User: How does a small protein grip a site where greasy helix side chains lie beside a strand bearing both charges and a polar backbone? The target is a bilaterian SAICAR synthetase/ADE2 N-terminal domain-containing protein, and the design is a 65-residue minibinder.

Target: MFGIKTHFIRKQDDKSFVARNCAMVPIEWVTRRIATGSFLKRNPGVNEGYRFCPPKLETFYKDDANHDPQWSTEQLIEAKLKCGSVTIGPEEVQIMLRTTRTVFEILEKAWASLNCSLIDMKVEYGVDLQTGVAHSSYPEAPVGL

Starting binder: DEVEVEDAGGGTNRLRVRLPFPVMKLELPVQRPVDPDDPEARRESRRELRRIAPRKVRRALAALQ

Computed backbone of the complex, before any changes:
Amino acid sequence: MFGIKTHFIRKQDDKSFVARNCAMVPIEWVTRRIATGSFLKRNPGVNEGYRFCPPKLETFYKDDANHDPQWSTEQLIEAKLKCGSVTIGPEEVQIMLRTTRTVFEILEKAWASLNCSLIDMKVEYGVDLQTGVAHSSYPEAPVGL
Amino acid sequence: DEVEVEDAGGGTNRLRVRLPFPVMKLELPVQRPVDPDDPEARRESRRELRRIAPRKVRRALAALQ
């Protein structure tokens, strides 16, 4: 009962840390550099280790009962998902797609500096229940990245 | 810790990162140059990742500001 509203982790100074109350968009936003795991199972003709240039973006609807089906961008827009007071339309989808791509590229470069490879990335976004603005680490900025 | 590290095999580790602001859940399979057939080396790699990953992820994402 307290889960969703207070699931933020408190750390660091542990003082008056404030957690935002967010409704999660029920989509997994995936960016892949290397073909592994579930991608290979869905695409039997692809060799393990195949490198996507540019990275491949995929979106999955979070529905455990139906094994998180892959949705196209068109299906995502047509679903008109409601998250808090916000309906996820074409503009919201584009913001999240661009943010996902940018975050992957930044993280990939960051890990490469340690001689590590980022295979893929899975992101989830939340919508602020008070403002209705979709939040990532970079809420409005991702549009102009 | 806000980072969970799971062995994904083949020298790959899957990081699950929860960021406090804004709400963003990241799942990051990161491959390190470690002998995949050496269990002790893989265990040390996971331990190192748990130690460094929170700062590395936060620092990299802060650069988006």

Advisor: It has to cover nonpolar surface while replacing the hydrogen bonds that buried polar groups would make with water. All structures and mutation effects here come from computed predictions, not measurements.

User: The starting binder has no reliable placement, so no contacts to go on. Are K25R and P29N in its third strand, with K56F in its helix, a good or bad idea?

Advisor: A good idea: predicted affinity rises sharply, making this the running best. Binder Arg25 forms a salt bridge with target Glu124, binder Asn29 hydrogen-bonds to target Asp120, and both pair with the target's backbone. Binder Phe56 covers target Ala110, Trp111 and Leu114. Replacing proline probably frees the strand to pair while phenylalanine buries a greasy patch, though their contributions can't be separated.

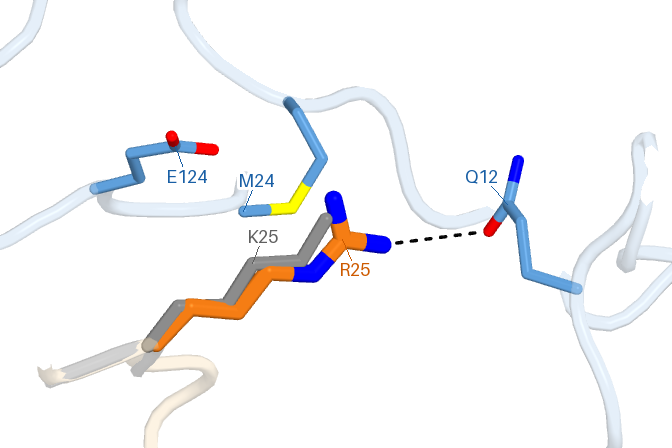
K25R beside target Met24 and Glu124, with the old side chain gray, the new one orange and target residues blue. Dashes in these pictures mark polar contacts in a single prediction; the discussion ignores those that don't recur across predictions.

User: True or false: adding P22L, R25Q and V30W would beat that. In the binder, loop residue Pro22 has no steady partner, Arg25 holds its salt bridge, and strand residue Val30 rests on target Trp111 and Cys116.

Advisor: False, it is predicted to underperform. The binder shifts, its Leu22 grazing target Ser136 and its Trp30 meeting target Leu114 and Cys116. Binder Gln25 bonds to the backbone of target Lys122, so a slipped strand pairing and the lost salt bridge are plausible costs.

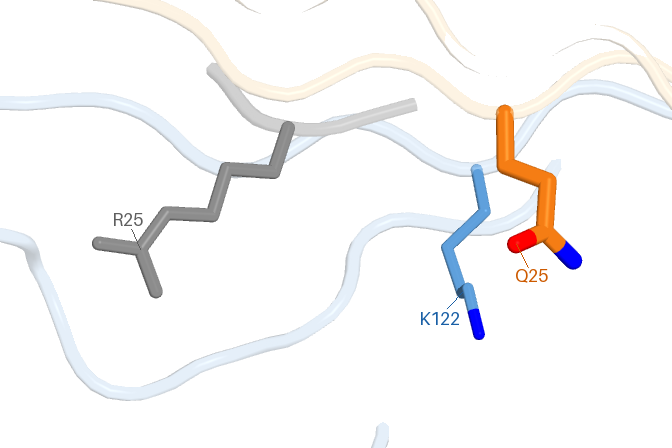
R25Q near target Lys122, with the old binder laid onto the new pose.

User: What happens to affinity with L28R and N29T? Binder Leu28 nestles among target Leu107, Leu118 and Met121, while its neighbor pairs with target Ile119 and Asp120.

Advisor: Predicted affinity falls steeply, and no dependable binding arrangement remains. Pushing a charge into a hydrophobic pocket is a likely cause, although the threonine may contribute.

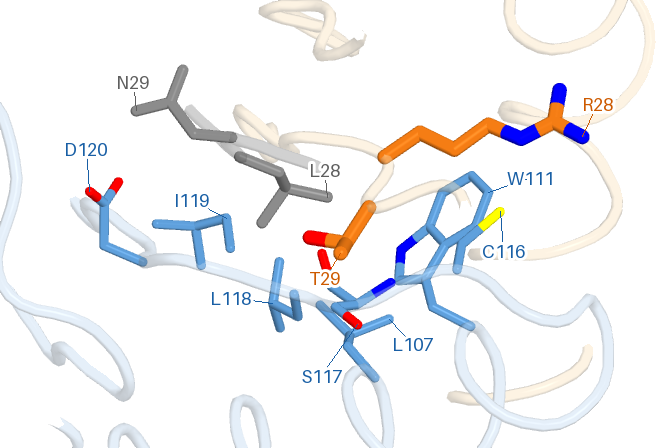
L28R and N29T laid onto the earlier pose, near target Leu107, Leu118 and Asp120.

User: L19Q and L64W: good or bad for binding? Leu19, in the binder's second strand, has no regular contact, and its helix residue Leu64 touches target Ile106.

Advisor: Bad; modelled binding drops. Binder Gln19 reaches target Ser137 and Tyr138, and binder Trp64 lies on target Thr102 and Ile106. The pose moves and binder Leu61 loses target Ile106, perhaps displaced by the bulky ring.

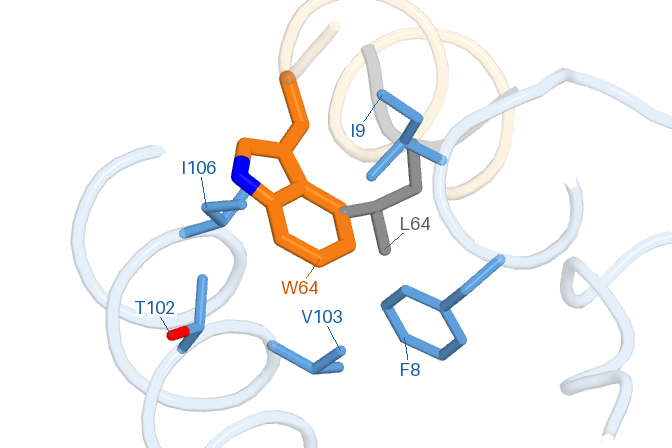
L64W near target Thr102 and Ile106, with the old binder laid onto the new pose.

User: True or false: the D1W, V23N, L64M mutant outperforms the running best. Binder Asp1 has no stable partner, loop residue Val23 touches and backbone-bonds to target Gly126, and binder Leu64 meets target Ile106.

Advisor: False, it is expected to bind less well. Binder Trp1 finds no partner. In a shifted pose, binder Asn23 keeps the backbone bond and meets target Cys22 and Met24, while binder Met64 adds target Met1 and Val103. A polar amide may suit those sulfur-bearing neighbors poorly.

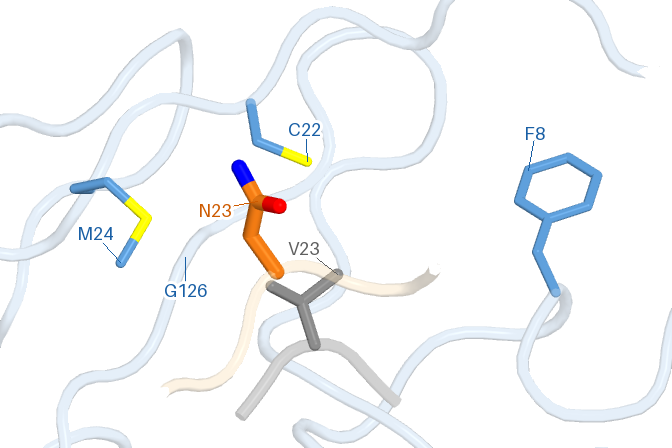
V23N with target Cys22, Met24 and Gly126.

User: What do F21L, E27S and L61A do to affinity? The binder's loop Phe21 lacks a steady contact, its strand Glu27 salt-bridges target Lys122, and its helix Leu61 covers target Val103, Ile106 and Leu107.

Advisor: Computed affinity falls. The binder moves and its Leu21 finds target Ile9, but its Ser27 keeps only the backbone bond and its Ala61 loses contact. Giving up both a charge pair and hydrophobic cover probably explains the decline.

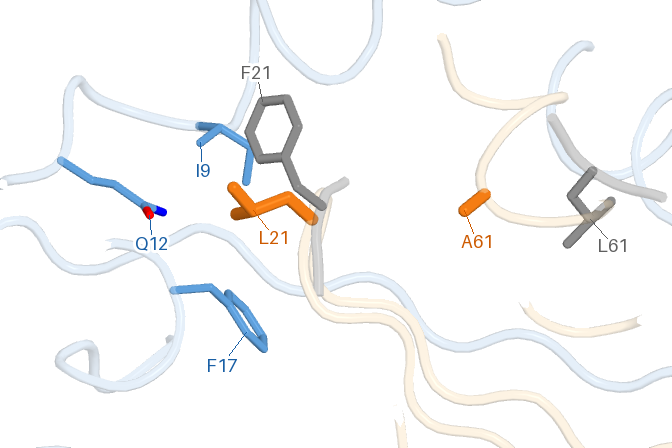
F21L and L61A with target Ile9, Gln12 and Phe17, the old binder laid onto the new pose.

User: Is Q31R alone a good idea? Gln31, in the binder's third strand, bonds to the backbone of target Ser117 and leans on target Ile119.

Advisor: Yes, predicted affinity rises, and this becomes the running best. Binder Arg31 keeps the same contacts, so they don't explain the gain. The pose does shift, bringing binder Phe21 onto target Cys22, Gly126 and Val127, which may be the benefit.

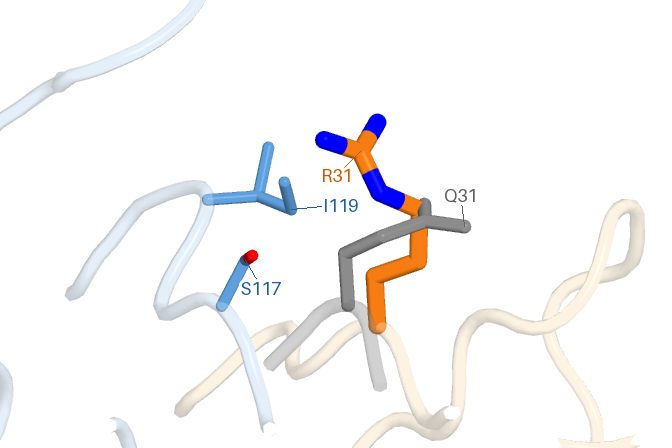
Q31R with target Ser117 and Ile119.

User: True or false: V23A, E27Q and F56R would improve on it. Binder Val23 now touches target Tyr125, binder Glu27 pairs with target Lys122, and binder Phe56 covers the patch around target Trp111.

Advisor: False, predicted binding weakens. Binder Ala23 moves to target Cys22 and Gly126, and binder Gln27 loses the salt bridge. Binder Arg56 hydrogen-bonds to target Ser113 but leaves target Ala110 and Trp111, probably a poor trade for aromatic packing.

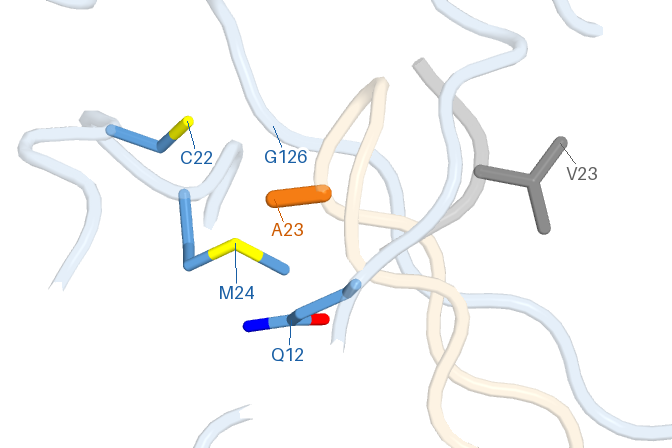
V23A near target Cys22 and Gly126, with the old binder laid onto the new pose.

User: How does affinity respond to E2Y and F56W? Binder Glu2 sits in a loop without a partner, and binder Phe56 lies on target Ala110, Trp111 and Leu114.

Advisor: It is predicted to fall. Binder Tyr2 stays unengaged, and binder Trp56 touches the same residues as before. The larger ring may nudge the binder aside, since its Leu26 loses target Leu107.

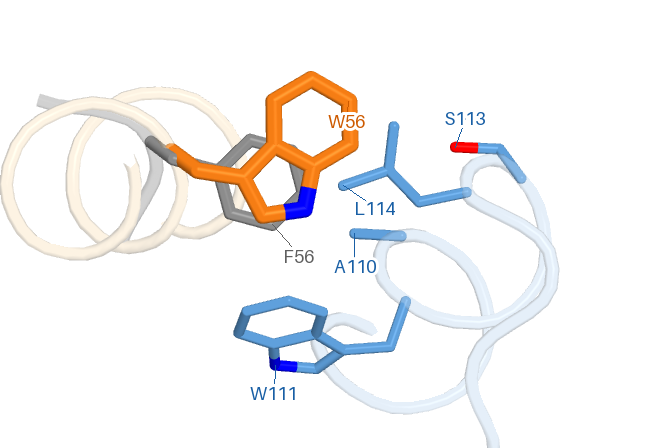
F56W against target Ala110, Trp111 and Leu114.

User: F21H, R31H and Q65E: good idea or bad? Binder Phe21 sits among target residues including Cys22, Val127 and Val133, binder Arg31 meets target Ser117 and Ile119, and the binder's terminal Gln65 brushes target Thr6.

Advisor: Bad; computed binding drops. In the binder, His31 preserves its position's contacts, but His21 and Glu65 make no lasting ones. The more polar histidine probably cannot replace phenylalanine in that largely nonpolar niche.

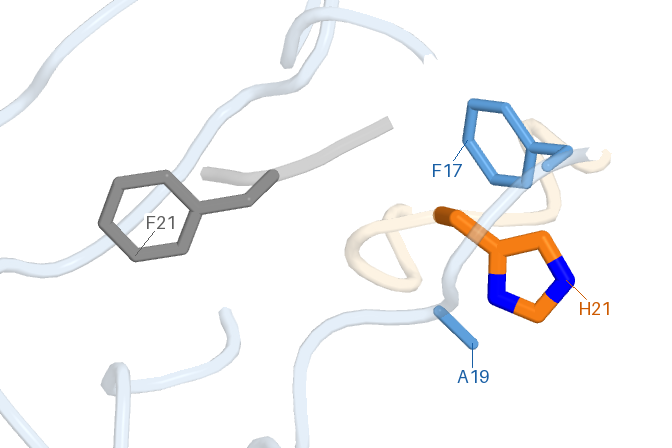
F21H with target Phe17 and Ala19, the old binder laid onto the new pose.

User: True or false: P22W would beat the running best. Binder Pro22 now makes a backbone hydrogen bond with target Gly126.

Advisor: False, it is predicted to do far worse. Binder Trp22 bonds instead to the backbone of target Phe8 and Ile9, and binder Phe21 leaves target Cys22, Gly126 and Val127. Proline likely shapes the loop so that its neighbor can settle there.

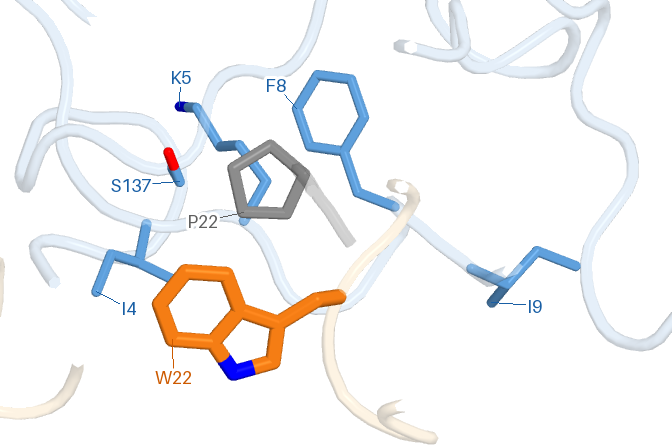
P22W near target Phe8 and Ile9, with the old binder laid onto the new pose.

User: What happens with R25S and E27R? Binder Arg25 salt-bridges target Glu124, though close to the like charge of target Lys62, and binder Glu27 salt-bridges target Lys122.

Advisor: Modelled affinity falls. Both backbone bonds survive, but both salt bridges vanish, and binder Arg27 puts a positive charge beside target Lys122. This suggests that matching charges adds to what backbone pairing provides.

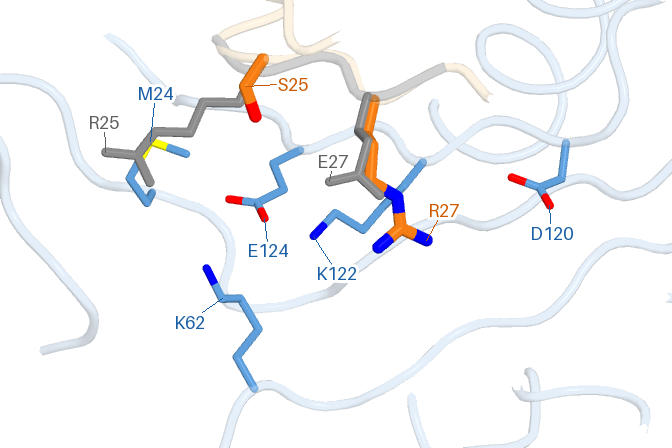
R25S and E27R with target Lys62, Lys122 and Glu124.

User: Are T12V and L28M a good or bad idea? Thr12, in the binder's second strand, has no steady contact, and its Leu28 touches target Leu107, Leu118 and Met121.

Advisor: Good; predicted affinity rises, and the mutant becomes the running best. Binder Met28 lies against target Trp111 and Leu118, while binder Val12 has no partner. Flexible methionine may fit the pocket better, or valine may stabilize its own strand.

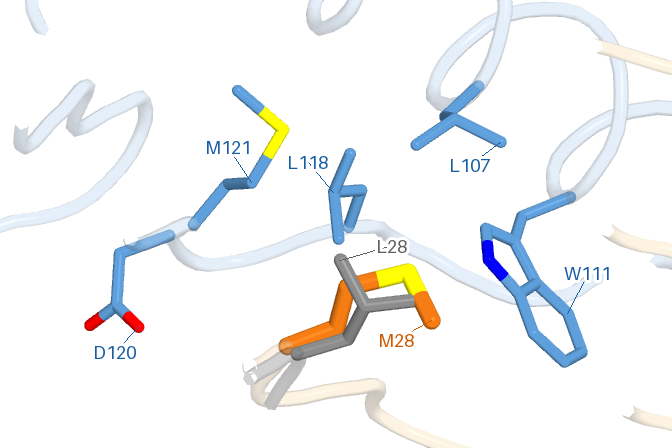
L28M among target Leu107, Trp111, Leu118 and Met121.

User: True or false: M28Y with L64M would do better still. Binder Met28 has those pocket contacts, and binder Leu64 now touches target Thr102 and Ile106.

Advisor: False, expected binding is much weaker. Binder Tyr28 adds target Leu107 and Met121, and binder Met64 lies on target Thr99 and Thr102, but binder Phe21 is dislodged. The rigid tyrosine may be too large, gaining local contacts at the expense of the overall fit.

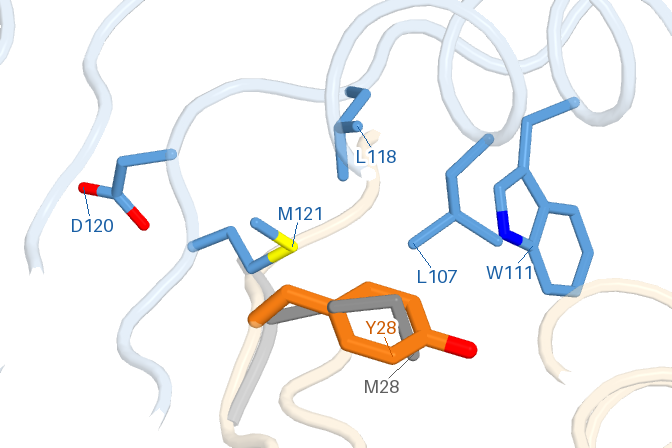
M28Y among target Leu107, Trp111, Leu118 and Met121.

User: What becomes of affinity with L26F, L49I and L61M? The binder's strand Leu26 touches target Leu107 and Met121. On its helix, Leu49 meets target Trp111, and Leu61 meets target Val103 and Leu107.

Advisor: Predicted affinity plunges. Binder Ile49 keeps its partner, but binder Phe26 trades target Leu107 for Val123, and binder Met61 moves to target Ser136 and Ser137. Binder Phe21 also loses contacts. Shape seems to matter here, since every replacement is still hydrophobic.

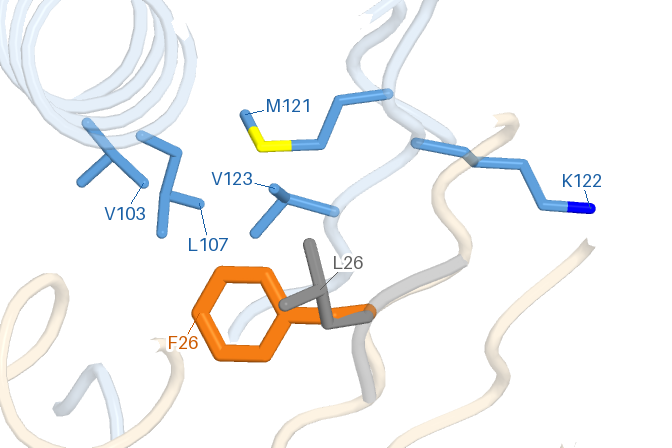
L26F with target Leu107, Met121 and Val123.

User: F21L, E27G and R31V: good or bad? Binder Phe21 fills its niche by target Val127, binder Glu27 pairs with target Lys122, and binder Arg31 meets target Ser117 and Ile119.

Advisor: Bad; modelled binding declines. In the binder, Val31 retains the contacts, Leu21 has no steady hold, and Gly27 keeps just the backbone bond. The missing ring and salt bridge are likely costs, and glycine may loosen the strand.

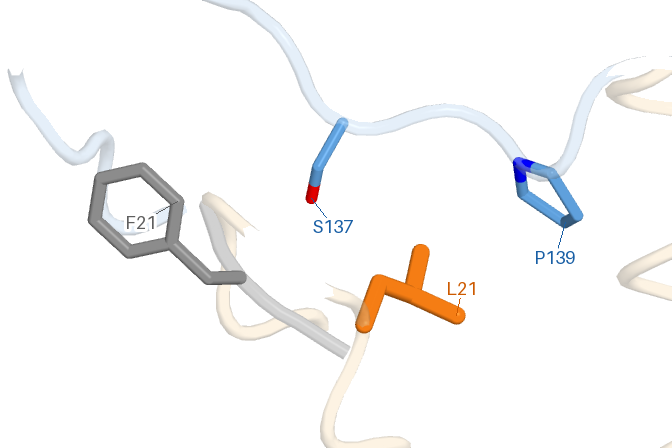
F21L with target Ser137 and Pro139, the old binder laid onto the new pose.

User: True or false: N13F, V23I and S45T would outperform the running best. The binder's strand Asn13 and helix Ser45 have no stable partners, and its Val23 touches target Val123 and Tyr125.

Advisor: True, it is predicted to bind better, so all three carry forward. Binder Ile23 keeps the same partners, perhaps filling the space more fully, and binder Val12 now reaches target Ile119. Binder Phe13 and Thr45 make no steady contact but could help through the fold.

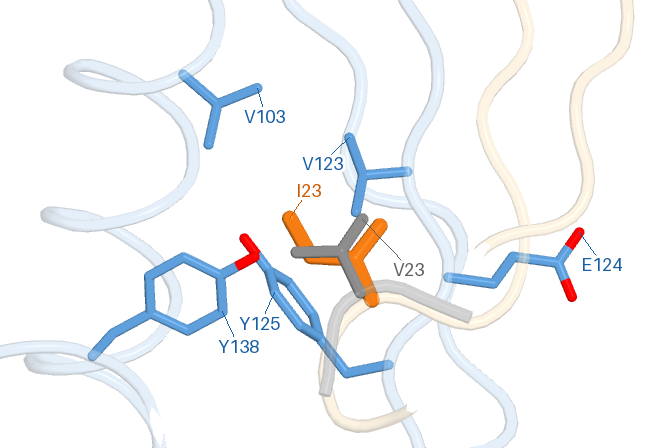
V23I with target Val123 and Tyr125.

User: Which design is best overall, and what does this target want?

Advisor: That last mutant, which carries T12V, N13F, V23I, K25R, L28M, P29N, Q31R, S45T and K56F. Its interface is confidently modelled, and its predicted binding is far better than the start's.

Final binder: DEVEVEDAGGGVFRLRVRLPFPIMRLEMNVRRPVDPDDPEARRETRRELRRIAPRFVRRALAALQ

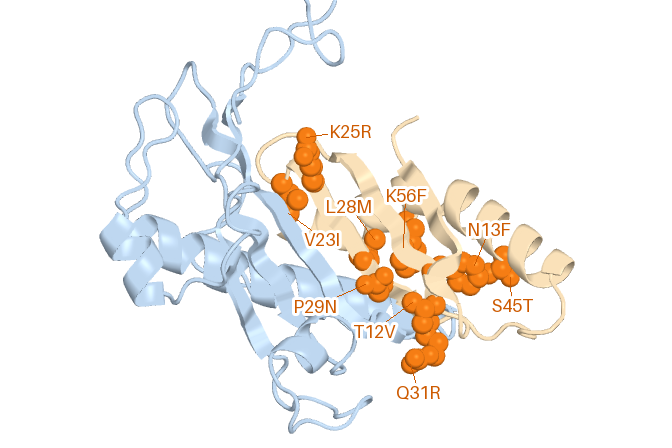
The final complex, with the target pale blue, the binder pale orange and side chains that differ from the start as orange spheres.

The predictions favor a binder strand that pairs with the target's backbone from Ser117 to Glu124 and complements its side chains. Binder Arg25, Glu27 and Asn29 face target Glu124, Lys122 and Asp120, respectively. Arginine is preferred at binder position 31, though the reason is unclear.

They also favor well-sized hydrophobic residues against the target helix around Leu107 and Trp111: binder Leu26, Met28 and Val30 from the strand, and Leu49, Phe56, Leu61 and Leu64 from the helix. In the binder's loop, they favor aromatic Phe21, rigid Pro22 and branched, nonpolar Ile23.

They disfavor breaking the salt bridges, putting proline in the pairing strand, placing charges on the greasy patch, and forcing larger rings into positions that already fit. Only Q31R and P22W appear alone, so the other preferences are inferred from mutations made together.